# Designing a minibinder for mosquito Mediator subunit 20

The target is Mediator of RNA polymerase II transcription subunit 20 from Aedes aegypti.

Target sequence: MGVTILQPYPVENKSGAQTIEFLVKRVLALGAVQVGHFLVDCETYTSIPQIGATKTVHILHNSEQPASVFSILDTGTKQIPLVTDGLFDLLMTRISPVYTSKKQTKIESKGPRFEFGDFLIKLGSVTMSQNFKGVLVEVEYRPCLVASSCWELMREFLQGFLGSNVSNTIPAYFAQRININTNHTKANDVYQPIDTINQYLEHFTNYRKQTTPVVAPRV

Starting binder sequence: SKAERDAALLRELYRMLGRFIKQVADWAKDGRVTKDEAKDVVDFFASLIFMFRFVEFFERKYGDDFSGVTPQQGEDAFAEFKRQQ

Co-folded model of the target and the binder:
């Protein structure tokens, strides 16, 4: 999996659907070709108070790694990533009387998926319990496994179709080399699927904090 | 069967606990996590195993439909389960 950047895109005086349509037109104007769709989702479980101190677990799925179940243990101060398999979903269902899902906070990003050379572009409409929360753009540069090596290239690419909405400064998640969520080797820079999941969880957490609705998507 | 499916899930839980015990020990040795963080991972899986066994206990006592269970019945059953451990 190549280095990946998640970039929120503002929904100003447009609906979410209008914003996605605008971005699709810009991506196609680059010469990109649509290659299906993507889905990333997050469901948060909390243990019932009867069994002791509350434990919180975020379960994420990424259509790019369909065999993986990403389980993030949230201690309140730190998020510890555990990569598991599809039996973990069955387990969470089996123990649902004592680990309950906060269904109202279930959140997803989905939309069209494009290729442009070695770039993979995903234009995500983010919804929480059917309520539109925003637009989240994902760009992967497949040949690069080291974030610091390709930040400049990826920034230029993102600016090419997102315009001035892209920051000129290197994101914190590219400057951060050791994170217990990534299970790094000695080469600390090697980008992995869990790094993309950590970005999604960060953005989803921010979307969950929004108390003022953004403009709802139109059909 | 249900019993075979439950046994398979419990075996997988123990396998995951064993795997992550080894992994967090390696992370702690290399300074990638603290000992407290390693303990949190182990405690998480131990809690999942404990809760899986509690749900099995509860189903033997009250059946597999939890929709009618009151919070007090849950607390009483949990206290009983803990006493039997």

All structures here are computed models of the complex, and all binding outcomes are predictions rather than measurements.

## Around target Gln50

What happens when binder Glu75, on helix 3 against target Gln50, is mutated to Thr?

Prediction: Computed binding holds steady, and the starting design remains the baseline. Thr also rests on Gln50, suggesting that this contact needs no charge.

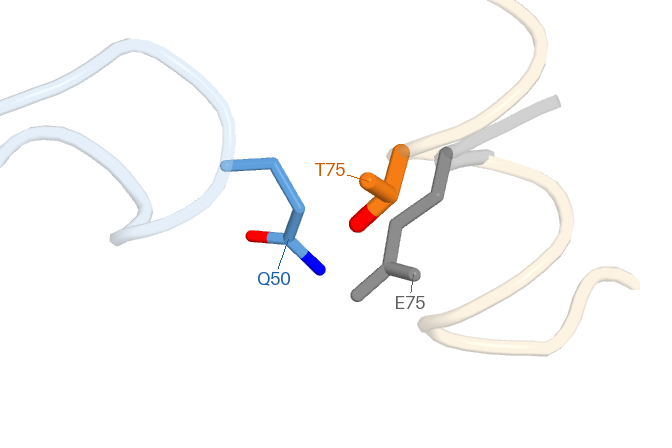
Glu75 to Thr beside target Gln50, with the old side chain gray, the new one orange and the target residue blue. These views use one predicted model apiece and draw its polar contacts as dashes; only those that persist from model to model count as bonds in the text.

What about Gln23 to His, Phe66 to Val and Glu75 to Leu together? Binder Gln23 has no lasting partner, Phe66 touches target Pro97, and Glu75 touches target Gln50.

Prediction: Computed binding goes down, so the baseline stays. His23 finds no partner, Val66 loses Pro97, and Leu75 only grazes Gln50. The lost ring contact may matter, but no mutation is isolated.

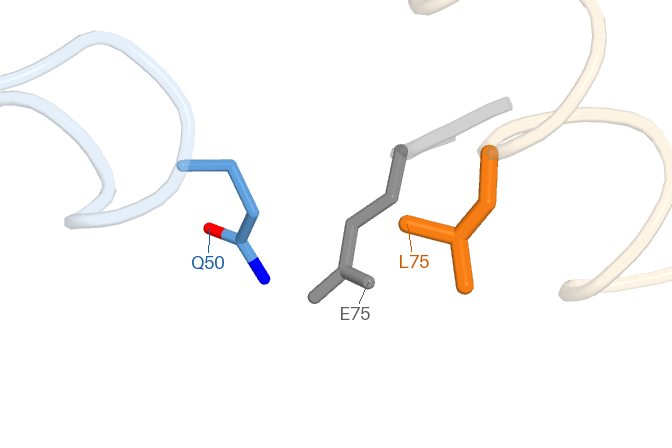
Glu75 to Leu beside target Gln50.

How does Gly74 to Ile fare, at a helix 3 position with no lasting target contact?

Prediction: This mutation is predicted to boost binding greatly, and the design becomes the baseline. Ile74 lies against target Ile48 and Gln50, probably burying surface that glycine leaves uncovered.

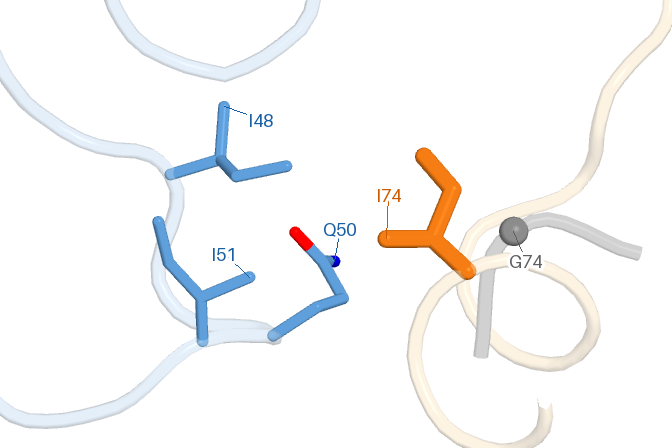
Gly74 to Ile with target Ile48, Gln50 and Ile51.

## The binder's first loop and helix 2

What follows from Arg32 to Tyr, where the binder's arginine brushes target Lys186 and Asn188?

Prediction: Computed binding is about the same, and Arg32 stays. The tyrosine meets target His184, a new contact with no evident benefit.

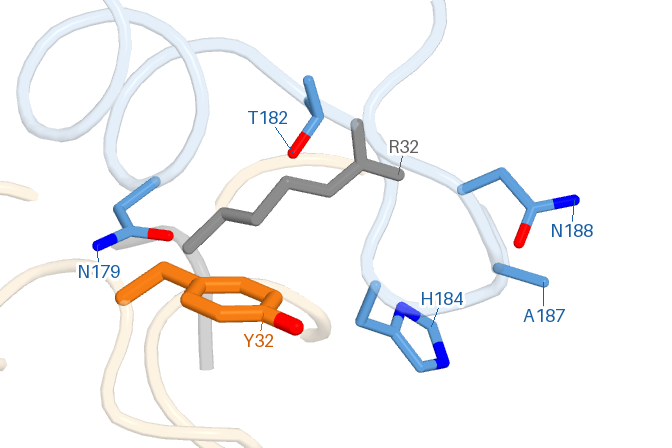
Arg32 to Tyr near target His184, Ala187 and Asn188.

Binder Met51 rests on target Ile51 and Val98. What does Met51 to Asn do?

Prediction: Computed binding goes up, and Asn51 joins the baseline. It only skims target Ile51, Ile95, Val98 and Tyr99, while binder Phe54 now reaches target Ile51. A shorter side chain may let its neighbors settle, though its own contacts do not explain the gain.

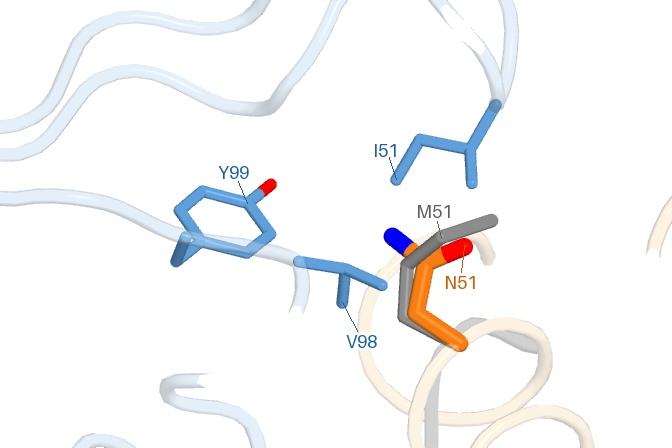
Met51 to Asn with target Ile51, Val98 and Tyr99.

## The hydrophobic face and its edges

What do Leu13 to Tyr, Met16 to Leu and Pro71 to Leu do together? Binder Leu13 touches target Leu91, Met16 touches target Phe88 and Leu91, and Pro71 touches target Gln50.

Prediction: The combination is predicted to diminish binding sharply and is dropped. Tyr13 keeps Leu91 and hydrogen-bonds to its backbone, Leu16 shifts to target Thr84, and Leu71 keeps Gln50. Losing methionine's hydrophobic reach is one possible cause.

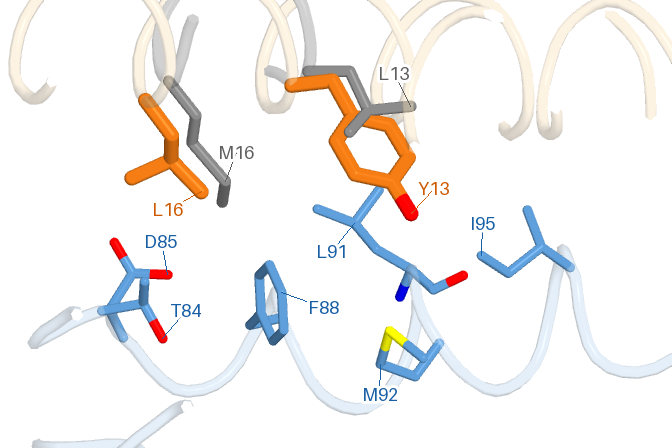
Met16 to Leu and Leu13 to Tyr near target Thr84, Phe88 and Leu91.

Binder Glu37 touches target Lys78 and Ile80, forming a salt bridge with the lysine. Does Glu37 to Asp matter?

Prediction: Computed binding barely moves, so Glu37 remains. Asp keeps both contacts and the bridge, so either acid seems long enough.

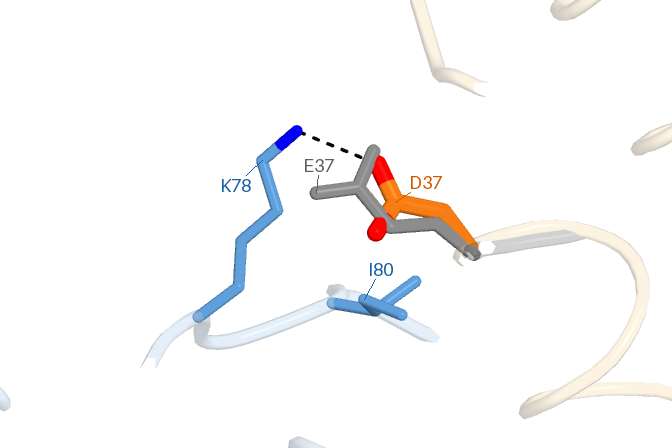
Glu37 to Asp with target Lys78 and Ile80.

What about Arg19 to Leu, where the binder's arginine hydrogen-bonds to the backbone of target Val83?

Prediction: No real change in binding is predicted, and Arg19 stays. Leu19 has no lasting target contact, suggesting that the bond contributes little overall.

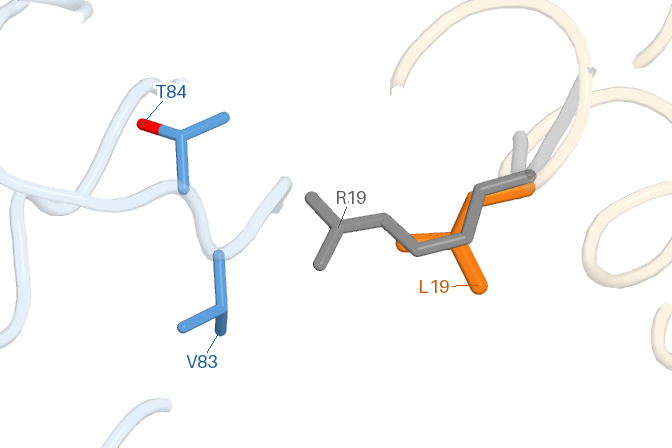
Arg19 to Leu near target Val83 and Thr84.

Binder Glu75 still lies against target Gln50. How does Glu75 to Asn compare?

Prediction: Computed binding is level, and the baseline stands. Like Thr, Asn keeps the Gln50 contact without a charge.

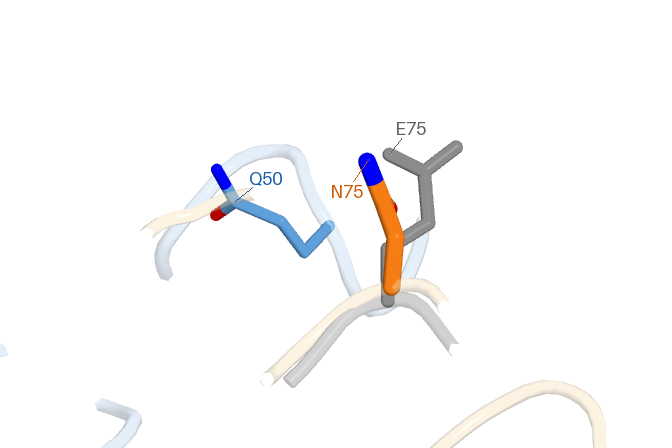
Glu75 to Asn beside target Gln50.

What comes of Asp30 to Tyr, Asn51 to Ile and Phe54 to Trp? Binder Asp30 grazes target Lys186, Asn51 skims target Ile51, Ile95, Val98 and Tyr99, and Phe54 touches target Ile51 and Val98.

Prediction: Together they are predicted to diminish binding, and none is kept. Tyr30 touches target His184 and Asn188 and bonds to them through its backbone. The new isoleucine presses on the residues that Asn skimmed, while Trp54 keeps only Val98. The added bulk may fit poorly, but the blame cannot be assigned.

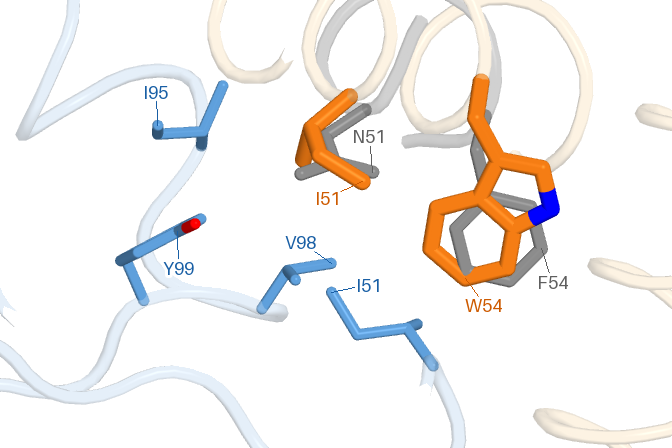
Asn51 to Ile and Phe54 to Trp with target Ile51, Ile95, Val98 and Tyr99.

How do Glu12 to Arg, Val41 to Ala and Phe58 to Met fare? Binder Glu12 touches target Leu87, Val41 touches target Ile80 and Leu82, and Phe58 has no regular target partner.

Prediction: Computed binding goes up slightly, making this design the baseline. Arg12 keeps Leu87 and forms a salt bridge with target Asp85, Ala41 retains only Ile80, and Met58 stays out of contact. The charge reversal beside Asp85 plausibly helps, although it is not tested alone.

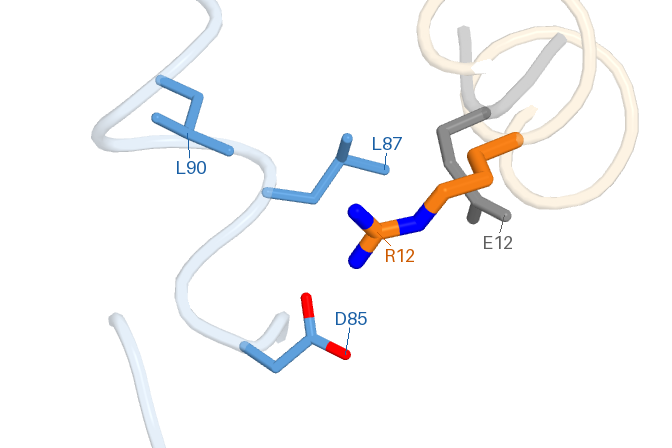
Glu12 to Arg with target Asp85, Leu87 and Leu90.

Binder Phe78 sits against target Ile51. What does Phe78 to Tyr change?

Prediction: Predicted binding is much the same, so Phe78 stays. The ring still meets Ile51, and the hydroxyl appears to add nothing.

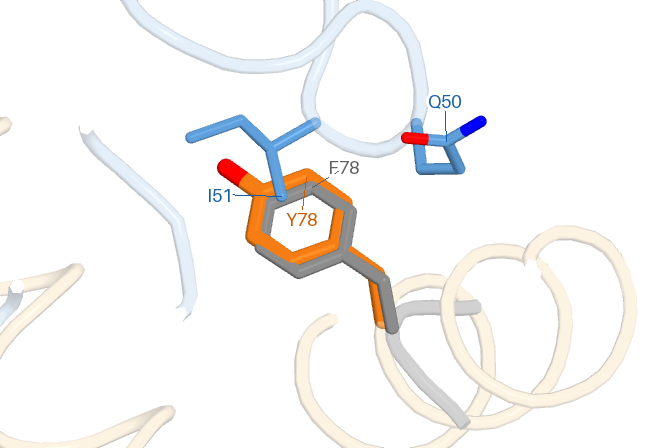
Phe78 to Tyr with target Gln50 and Ile51.

What about Arg12 to Val, Leu13 to Tyr and Phe44 to Tyr? Binder Arg12 pairs with target Asp85 and touches Leu87, Leu13 meets target Leu87 and Leu91, and Phe44 covers target Lys55, Val57, Leu73 and Asp74.

Prediction: Computed binding hardly shifts, and the baseline is unchanged. Val12 loses the salt bridge, Tyr13 bonds to the backbones of both leucines, and Tyr44 bonds to target Ser71. Gains and losses may cancel. Tyr13 is tolerated here, so it probably does not explain the earlier sharp drop by itself.

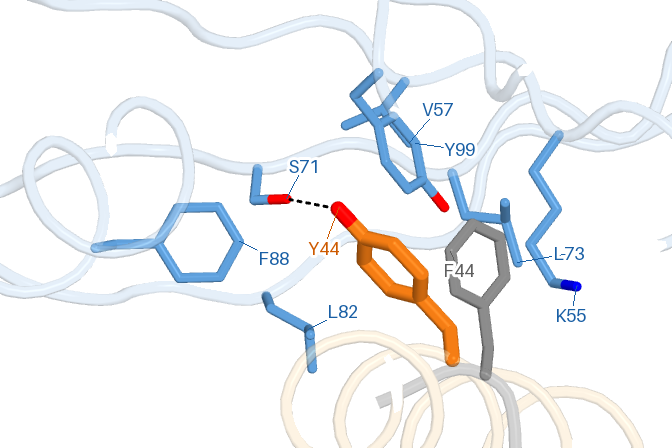
Phe44 to Tyr among target Val57, Ser71, Leu73 and Leu82.

Binder Pro71 rests on target Gln50. What is the effect of Pro71 to Ser?

Prediction: The mutation is predicted to leave binding about where it is, and Pro71 remains. Ser keeps the contact and adds a hydrogen bond to Gln50, which may merely replace one with water.

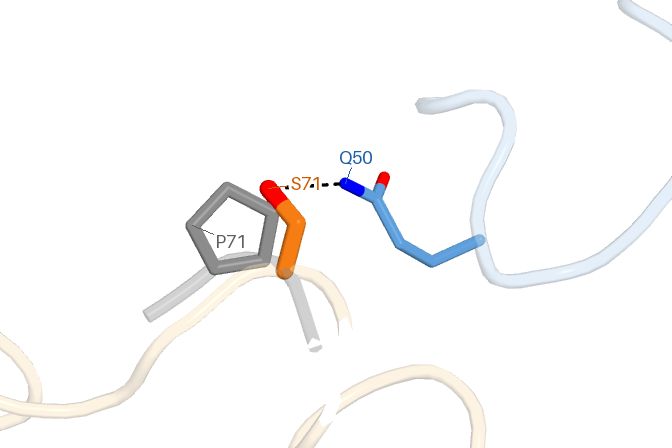
Pro71 to Ser beside target Gln50.

## Along binder helix 1

What happens with Leu9 to Phe, Val24 to Gln and Asp30 to Ser? Binder Leu9 touches target Leu87 and Leu90, Val24 has no lasting partner, and Asp30 brushes target Asn188.

Prediction: The set is predicted to boost binding slightly and enters the baseline. Phe9 spreads across target Leu87, Leu90, Leu91 and Arg94, Gln24 bonds to the backbone of target Pro81, and Ser30 grazes target Ala187. Binder Arg19 also gains a salt bridge with target Asp85, and Gln23 a bond to the backbone of target Val83. Either the broader ring or the polar contacts could be responsible.

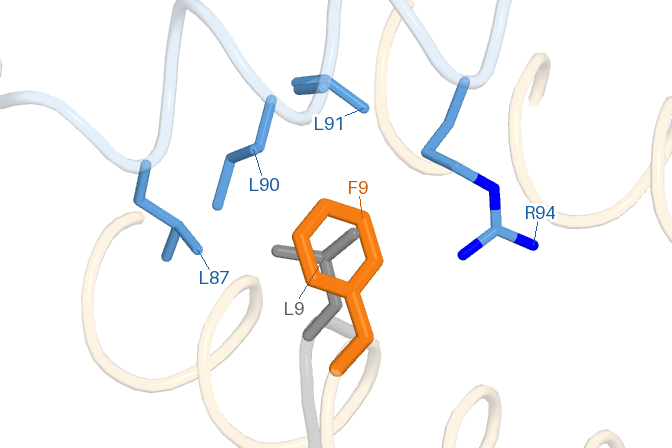
Leu9 to Phe with target Leu87, Leu90, Leu91 and Arg94.

Binder Phe20 lies against target Leu82. How does Phe20 to Val compare?

Prediction: Computed binding goes up, and Val20 is carried forward. It still touches Leu82, so the contacts do not explain the gain. The smaller side chain may simply fit with less strain.

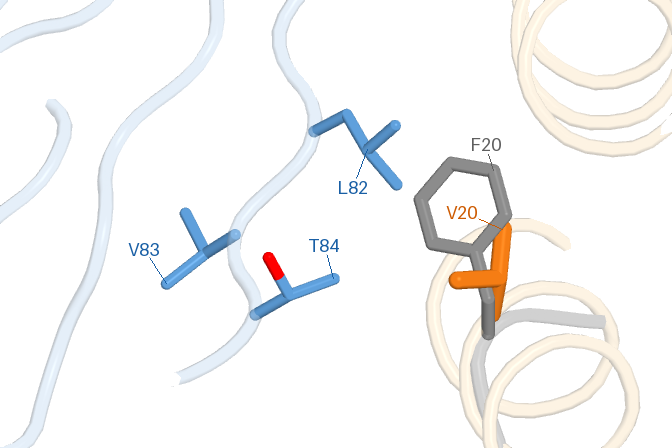
Phe20 to Val with target Leu82, Val83 and Thr84.

Binder Asp6 forms a salt bridge with target Arg94. What does Asp6 to Trp do?

Prediction: Computed binding stays about level, and Asp6 is retained. Trp lies against Arg94, perhaps making up for the lost bridge.

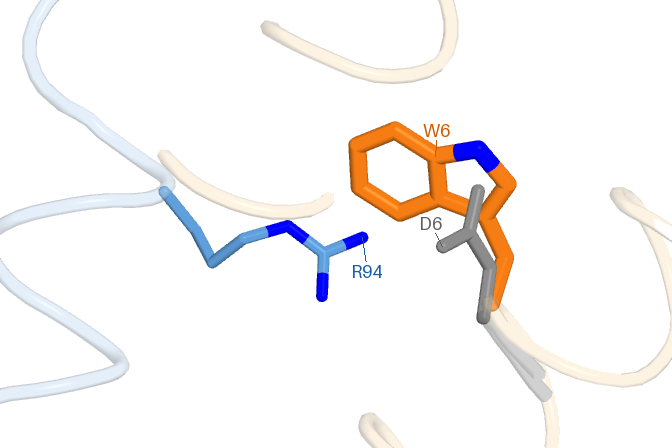
Asp6 to Trp beside target Arg94.

## The whole interface

The best design carries Leu9 to Phe, Glu12 to Arg, Phe20 to Val, Val24 to Gln, Asp30 to Ser, Val41 to Ala, Met51 to Asn, Phe58 to Met and Gly74 to Ile. It is predicted to bind far better than the start, with a confidently modeled interface.

Its sequence: SKAERDAAFLRRLYRMLGRVIKQQADWAKSGRVTKDEAKDAVDFFASLIFNFRFVEFMERKYGDDFSGVTPQQIEDAFAEFKRQQ

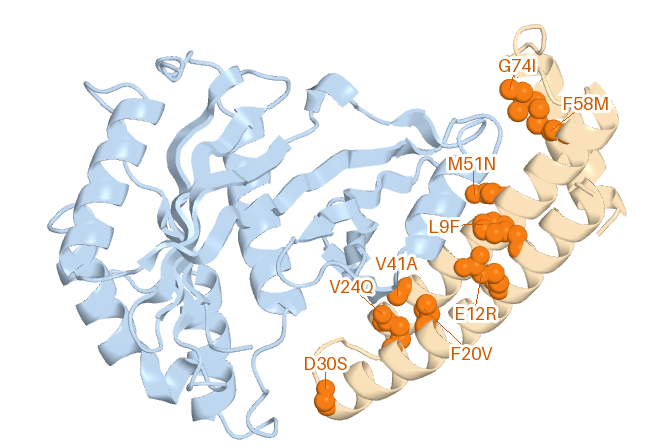
The final complex, with the target pale blue, the binder pale orange and side chains that differ from the start as orange spheres.

The predictions favor a binder that covers this target's hydrophobic surface. Binder Phe9, Leu13, Met16, Phe45 and Leu48 share the patch around target Leu87, Phe88 and Leu91. Phe44 covers target Val57 and Leu73, while Phe54, Phe66 and Phe78 line target Ile51, Pro97 and Val98. The clearest single gain comes from a hydrophobic side chain at binder position 74, against target Ile48 and Gln50.

Fit appears to matter more than bulk: Val is favored over Phe at binder position 20, and Asn over Met at 51. With less certainty, the predictions favor positive charge near target Asp85 and glutamines that reach the backbone of target Pro81 and Val83. Binder positions 6, 19, 32, 37, 71, 75 and 78 tolerate the single mutations tried, without predicted benefit.

The models caution against giving up Met16 or Phe66 and against placing Ile at 51 with Trp at 54, though these warnings come only from combined mutations. An added hydrogen bond or contact does not by itself promise better predicted binding.